Student: The target is the 16S rRNA (guanine(966)-N(2))-methyltransferase RsmD from Erysipelotrichaceae.

Target sequence: MRVVAGTLRSRKIEAVEGMDTRPTADKVKEAVFSRIGPYFQGGEMLDVYSGSGNIGIEAISRGMDHAWLNDMSPAAAKTIKRNVVNLKIEEQTKITQLSAEALLKACAQANKQFDLIYLDPPYAKQQNEALINQICALSLIKPDGLIIIESRKEDEFAEQISDMQLEKMAYYGITKISYYRRETIK

Starting minibinder: MPFEVEAFGRKDKKLEKIAEEIAKASEKLNLEELFEYVPKLLKKYGYDPNKTLEEGGYEIQKFIDEEGNEAIKVSFKSGERIIIRKLF

A model of the two together, with the target as the first chain:
């Protein structure tokens, strides 16, 4: 895997041993960030099922100030740390090895709010809706913030989940990317 | 050859189903093969290219988008459409 754009462009991201590293994942990442960026003027990002840190590292490279990179897998957490050290972005990252639910509570205890939250869970759609409800109940998403869900196309999500409105869906082979926007306004 | 497939006007779940099937097929097909496949798929959903858009027809065309991606646009009634973009 490689960083596609920004300050870390072309830098290698090491994969978690035994995980799928298909080239399609990099192209999906490029498509997502081209749509939501392509560059950011600061901001806070939460990468809930971070794996290698691929998505959160790309967000930092493209101008996010900080990324909280989490994965419950010990192998993933070790790989995230190695990638972050190799890329010299330790001061822009926080790395945790928590369940998604425990992570959201830890974020709330730290008084964090995010411009971007990325969900790439291995699980069914009901868990995603529960996590989004919890994100909203804990006030973790900023006004006009974005929650992105990477899922299988078989998963269906509601048009509205708490304060989040489904803004867009795009399909890449068997992968679906759903974009939920928090309304900012009046 | 990965493709991005997006449906606009998603009030009708039929277009989302069609977009999902196109995206699945795109794992095995190139752009030209997709251009031939889409009419066959639309026929299964009851569309007829010889009818007007309002009467259950569609239009299909290849184009280059603003970012330089090779793409296919399928147009339906009321501004509904499916866009299929070749990613690099």
């Amino acid at each position: 895997m490689r960083v596609v754009a920004g300050t870390l462009r072309s830098r290698k991201i090491e994969a978690v041993e035994g995980m799928d590293t298909r080239p399609t994942a990099d192209k999906v990442k490029e498509a997502v960030f081209s749509r939501i960026g392509p560059y950011f003027q600061g901001g806070e990002m939460l990468d809930v099922y971070s794996g290698s840190g691929n998505i959160g590292i790309e967000a930092i490279s493209r101008g996010m100030d900080h990324a909280w990179l989490n994965d419950m897998s010990p192998a993933a957490a070790k790989t995230i740390k190695r990638n972050v050290v190799n890329l010299k972005i330790e001061e822009q990252t926080k790395i945790t090895q928590l369940s998604a639910e425990a992570l959201l509570k830890a974020c709330a205890q730290a008084n964090k709010q995010f411009d971007l939250i990325y969900l790439d869970p291995p699980y069914a759609k009901q868990q995603n809706e529960a996590l989004i409800n919890q994100i909203c109940a804990l006030s973790l998403i900023k006004p006009d913030g974005l929650i992105i869900i990477e899922s299988r196309k078989e998963d269906e999500f509601a048009e509205q989940i708490s304060d989040m409105q489904l803004e867009k869906m795009a399909y890449y082979g068997i992968t679906k990317i759903s974009y939920y926007r928090r309304e900012t306004i009046k | 050859m990965p493709f991005e497939v997006e449906a606009f006007g998603r009030k009708d779940k039929k277009l989302e189903k069609i977009a999902e099937e196109i995206a699945k097929a795109s794992e095995k097909l190139n752009l030209e093969e997709l251009f031939e496949y889409v009419p066959k798929l639309l026929k299964k959903y009851g569309y007829d290219p010889n009818k007007t858009l309002e009467e259950g027809g569609y239009e299909i065309q290849k184009f280059i988008d603003e970012e330089g991606n090779e793409a296919i646009k399928v147009s339906f009634k009321s501004g509904e459409r499916i866009i299929i973009r070749k990613l690099f």

Tutor: Every structure and change in binding discussed here is predicted, not measured.

Student: With the starting binder as the reference, would the K24R mutant be preferred for engaging the target?

Tutor: No, neither is predicted to bind better. The lysine, in the binder's first helix, only grazes target G173. Arginine keeps the charge and brushes target I174 as well, apparently too lightly to matter.

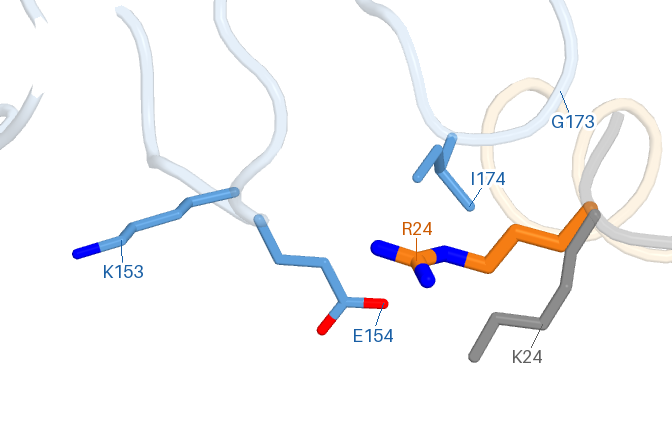
K24R beside target G173 and I174, with the old side chain gray, the new one orange and target residues blue. Only one of the repeated predictions is pictured each time, with dashes for its possible hydrogen bonds; only those that persist from model to model count as bonds in the text.

Student: If the binder carried E16L, would its binding get stronger?

Tutor: No, predicted binding stays about the same. This helix glutamate skims target M169 and Y171, whereas leucine settles against M169. Binder A7 and E67 gain hydrogen bonds to target M169 and S34, but binder E4, E6 and A23 lose some packing, so the changes may cancel.

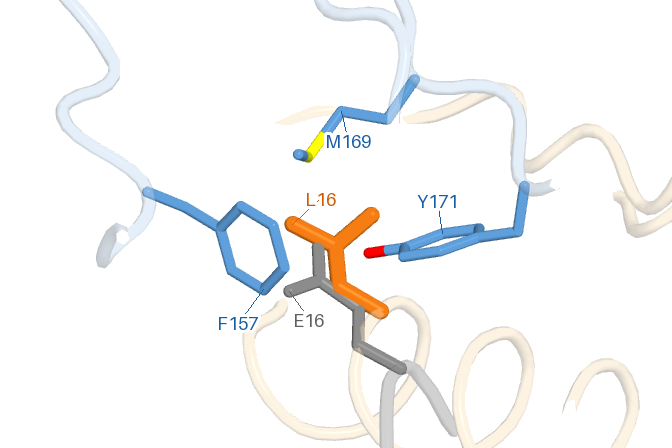
E16L with target F157, M169 and Y171.

Student: Does L87F outperform the reference?

Tutor: No, it is predicted to underperform. The binder's loop leucine rests against target Y172, and with phenylalanine the complex cannot be modelled reliably. Both are hydrophobic, so perhaps the larger, rigid ring is a poor fit.

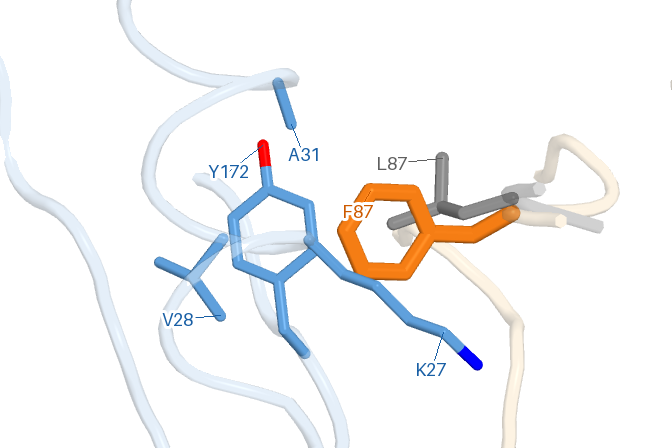
L87F with target K27, A31 and Y172.

Student: Would E4D be preferred over the reference?

Tutor: No, the reference is expected to bind better. E4, on the binder's first strand, forms a salt bridge with target R35, hydrogen-bonds to Y172 and lies against A170 and Y172. The mutant has no dependable placement. Aspartate keeps the charge but is one carbon shorter, which suggests that reach matters.

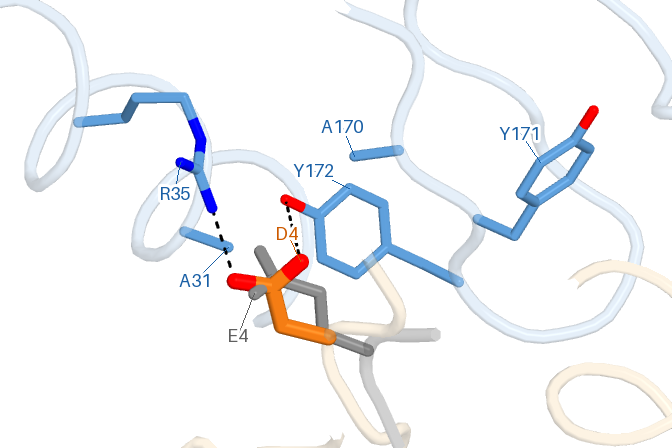
E4D with target R35, A170 and Y172.

Student: Would E4Q strengthen binding?

Tutor: No, predicted binding weakens instead, and the binder's position is uncertain. Glutamine has glutamate's length and can hydrogen-bond, but cannot form a salt bridge with target R35. Taken with aspartate, this suggests the site needs both charge and length.

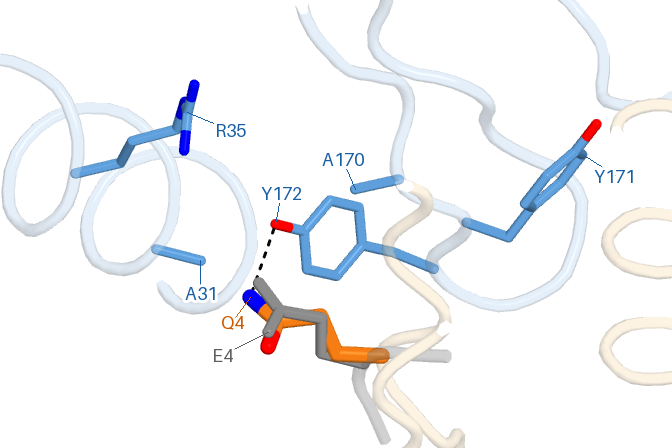
E4Q with target R35, A170 and Y172.

Student: Does E27K bind better than the reference?

Tutor: No, it underperforms in the prediction. E27 in the binder's helix sits against target G173, and no trustworthy arrangement emerges for lysine. Reversing the charge near target K153 may introduce repulsion.

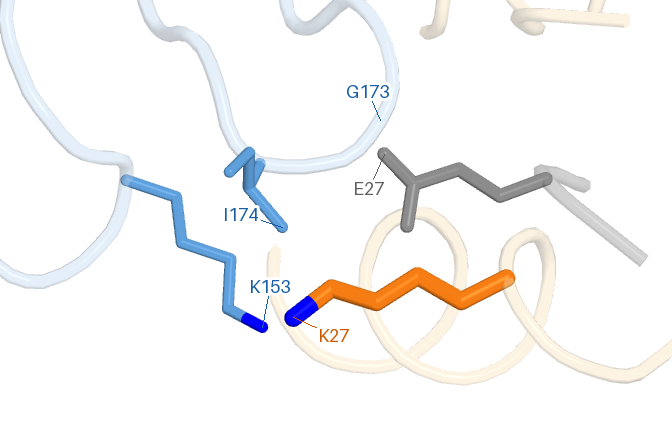
E27K with target K153 and G173.

Student: Would E20F be preferred for engaging the target?

Tutor: Yes, it is predicted to bind better, and it becomes the reference. The helix glutamate lies against target K153 and Y171; phenylalanine keeps both and adds E154. Its ring plausibly suits the tyrosine and the lysine's hydrocarbon stem. Some packing is lost elsewhere, but binder A7 gains a backbone hydrogen bond with target M169, and binder F8 and K11 engage target K168 and E159, respectively.

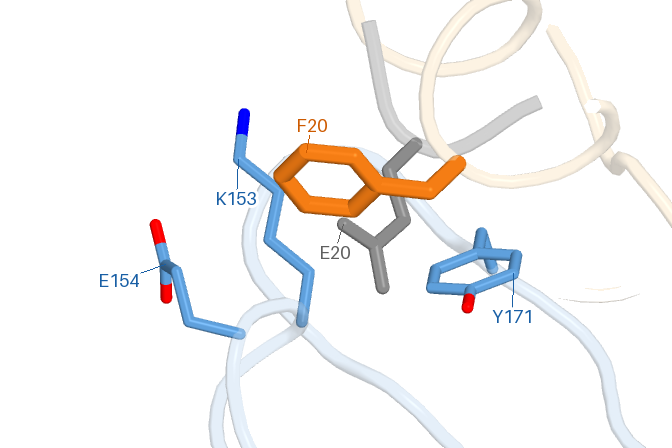
E20F with target K153, E154 and Y171.

Student: If this reference carried R85Y, would binding get stronger?

Tutor: No, it is predicted to weaken sharply. R85, on the binder's fourth strand, is close to target R35, so removing its positive charge might look helpful. Yet the tyrosine mutant has no reliable bound arrangement, and the contacts do not explain the loss.

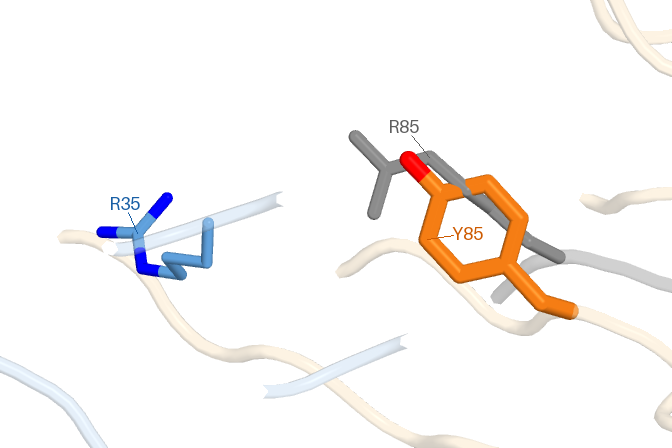
R85Y with target R35.

Student: Does E4M outperform the reference?

Tutor: No, its computed binding is far worse, with no clear placement on the target. Methionine is long and flexible, but it cannot reproduce glutamate's salt bridge to target R35 and is a poor hydrogen-bond partner for Y172. Packing alone seems insufficient here.

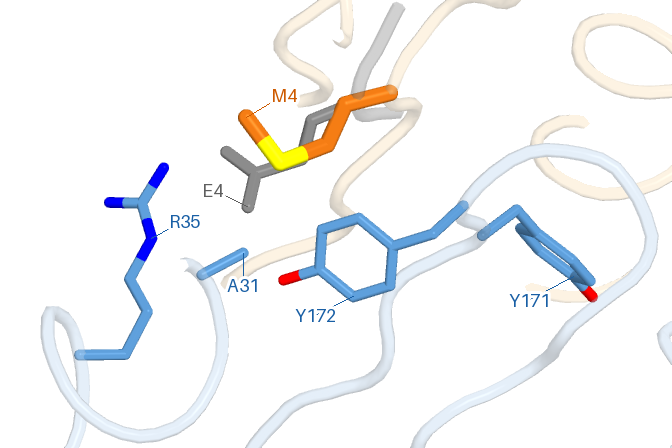
E4M with target R35 and Y172.

Student: Would A23I be preferred over the reference?

Tutor: No, the predictions favor neither. Alanine and isoleucine at this helix position both meet target Y171, so the added bulk finds no new partner. Binder K11 also loses its packing against target E159.

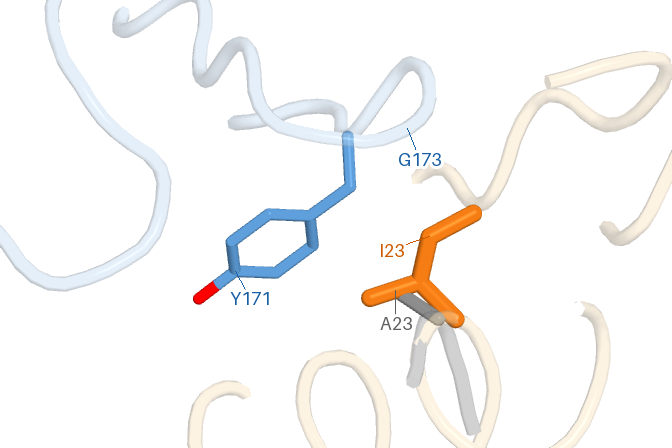
A23I with target Y171 and G173.

Student: With A19L, would the binder hold on more tightly?

Tutor: No, binding is expected to weaken. The small helix alanine nestles against target Y171, while the leucine mutant cannot be placed with confidence. There may be too little room between helix and ring for a larger side chain.

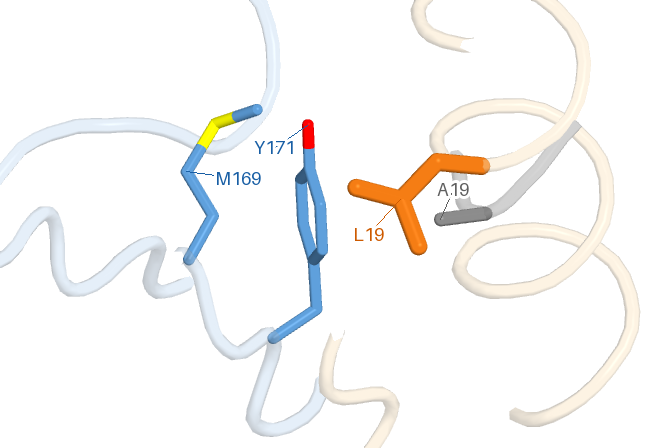
A19L with target M169 and Y171.

Student: Does F3A do better than the reference?

Tutor: No, it is predicted to do worse. Either residue on the binder's first strand makes only glancing contact with target Y171, Y172 and G173. However, the mutant loses a salt bridge that the current reference makes between binder E27 and target K153. The phenylalanine may therefore act indirectly, by supporting the binder's own fold.

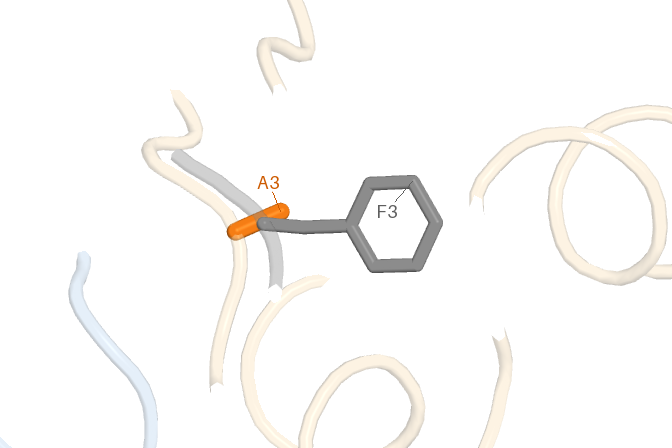
F3A, with no target residue close enough to be drawn.

Student: Would E4Y be favored over the reference?

Tutor: No, the reference binds far better in the prediction, and the mutant's binding geometry is unresolved. Tyrosine can hydrogen-bond, but it is bulky and neutral, so it probably cannot take over glutamate's pairing with target R35 and Y172.

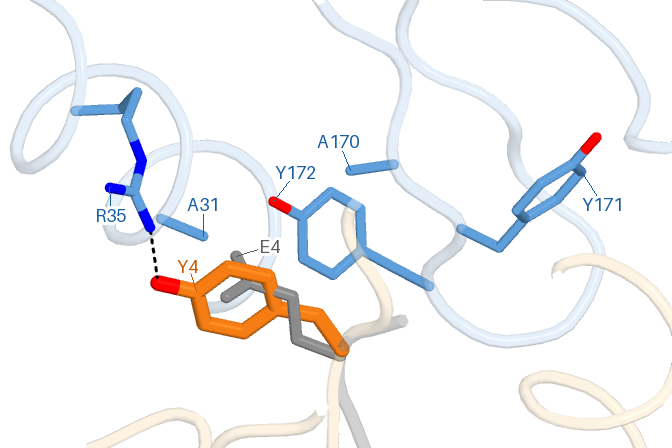
E4Y with target A31, R35 and Y172.

Student: If the binder carried F8T, would binding strengthen?

Tutor: Yes, predicted binding gets stronger, and F8T joins E20F in the reference. Both side chains on the first strand lie against target K168, so the contacts offer no clear explanation. Threonine does favor strands, and its small polar side chain may suit a lysine neighbor.

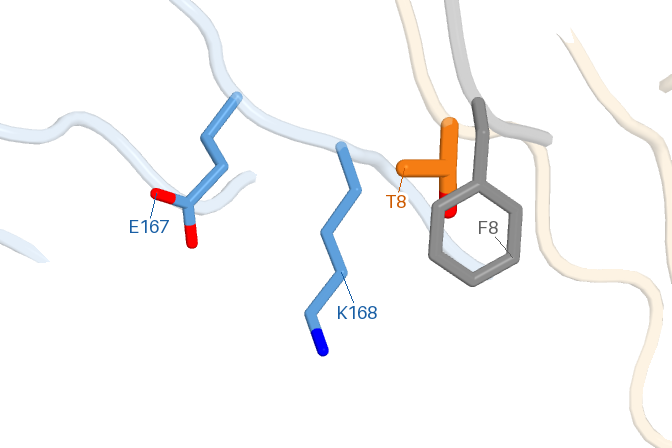
F8T with target E167 and K168.

Student: Does D12L outperform that reference?

Tutor: Yes, by a large predicted margin, and the replacement is carried forward. The aspartate in the binder's first helix has no lasting target contact. Leucine packs along target L166, E167, K168 and M169 and makes a backbone hydrogen bond with E159. Binder R10 gains a backbone hydrogen bond with target Q165 and a salt bridge with E183, while binder K13 gains a backbone hydrogen bond with target E159. Exchanging a negative charge for a hydrophobic group probably lets this region settle against a stretch bearing several glutamates.

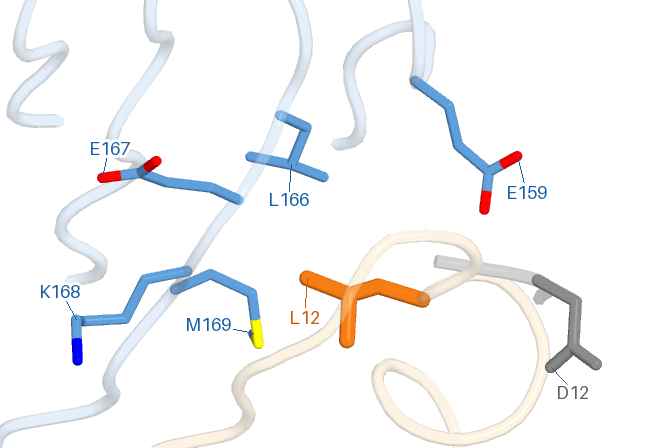
D12L, with the old binder laid onto the new pose, beside target E159 and L166 through M169.

Student: Would F88Y be preferred for engaging the target?

Tutor: No, neither is computed to bind better, so F88 stays. This terminal residue only brushes target K27, whereas tyrosine makes a backbone hydrogen bond with it. Binder R81 also ceases to sit near the like charge of target K168. A bond at a chain end may be too exposed to add much.

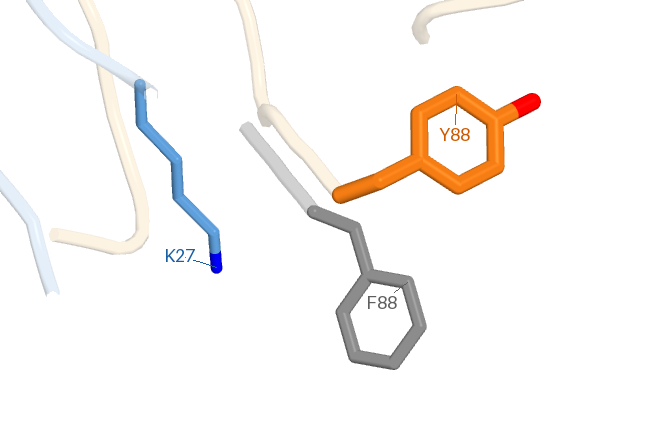
F88Y with target K27.

Student: Would R10S make binding stronger?

Tutor: No, modelled binding stays about level, and R10 is kept. Serine in this binder loop preserves the backbone hydrogen bond with target Q165 but gives up the salt bridge with E183. That bridge may contribute little, or its loss may be offset as binder R81 parts from target K168.

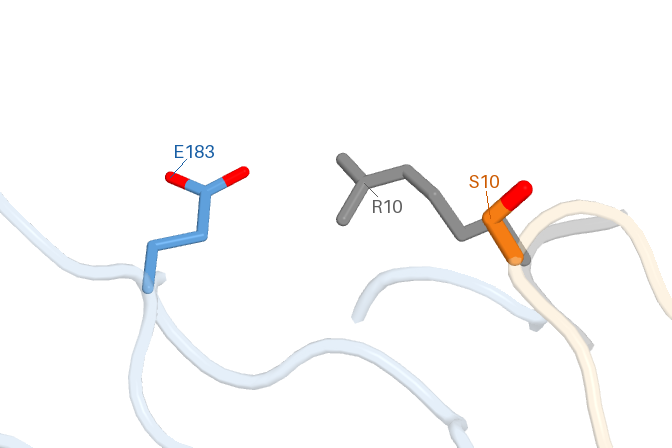
R10S with target E183.

Student: Which design is best overall?

Tutor: The F8T/D12L/E20F mutant, which has a confidently modelled interface and is predicted to bind far better than the start.

Its sequence: MPFEVEATGRKLKKLEKIAFEIAKASEKLNLEELFEYVPKLLKKYGYDPNKTLEEGGYEIQKFIDEEGNEAIKVSFKSGERIIIRKLF

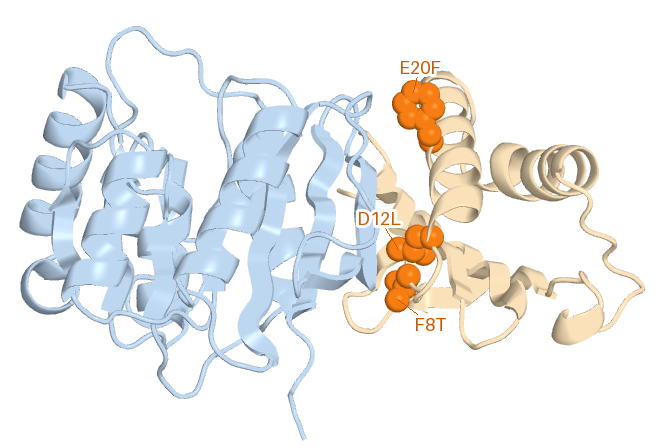
The whole final complex, with the target pale blue, the binder pale orange and side chains that differ from the start as orange spheres.

Student: What does this target want from a binder?

Tutor: The predictions favor a binder strand paired along the target's, with backbone hydrogen bonds from binder V5, A7 and G9 to target Y171, M169 and E167. On that strand they favor glutamate at position 4, reaching target R35 and Y172, and threonine at 8, which hydrogen-bonds to target K168 in the final model.

On the binder's helix, they favor hydrophobic leucine at 12 against target L166 through M169, an aromatic ring at 20 against target K153 and Y171, small alanine at 19, and glutamate at 27 to pair with target K153.

They argue against shortening or neutralizing binder E4, enlarging A19 or reversing the charge of E27. Binder F3, R85 and L87 are also best kept, though each judgment rests on a single replacement. The replacements at binder positions 10, 16, 23, 24 and 88 leave predicted binding about the same, so an added contact does not by itself make a better design.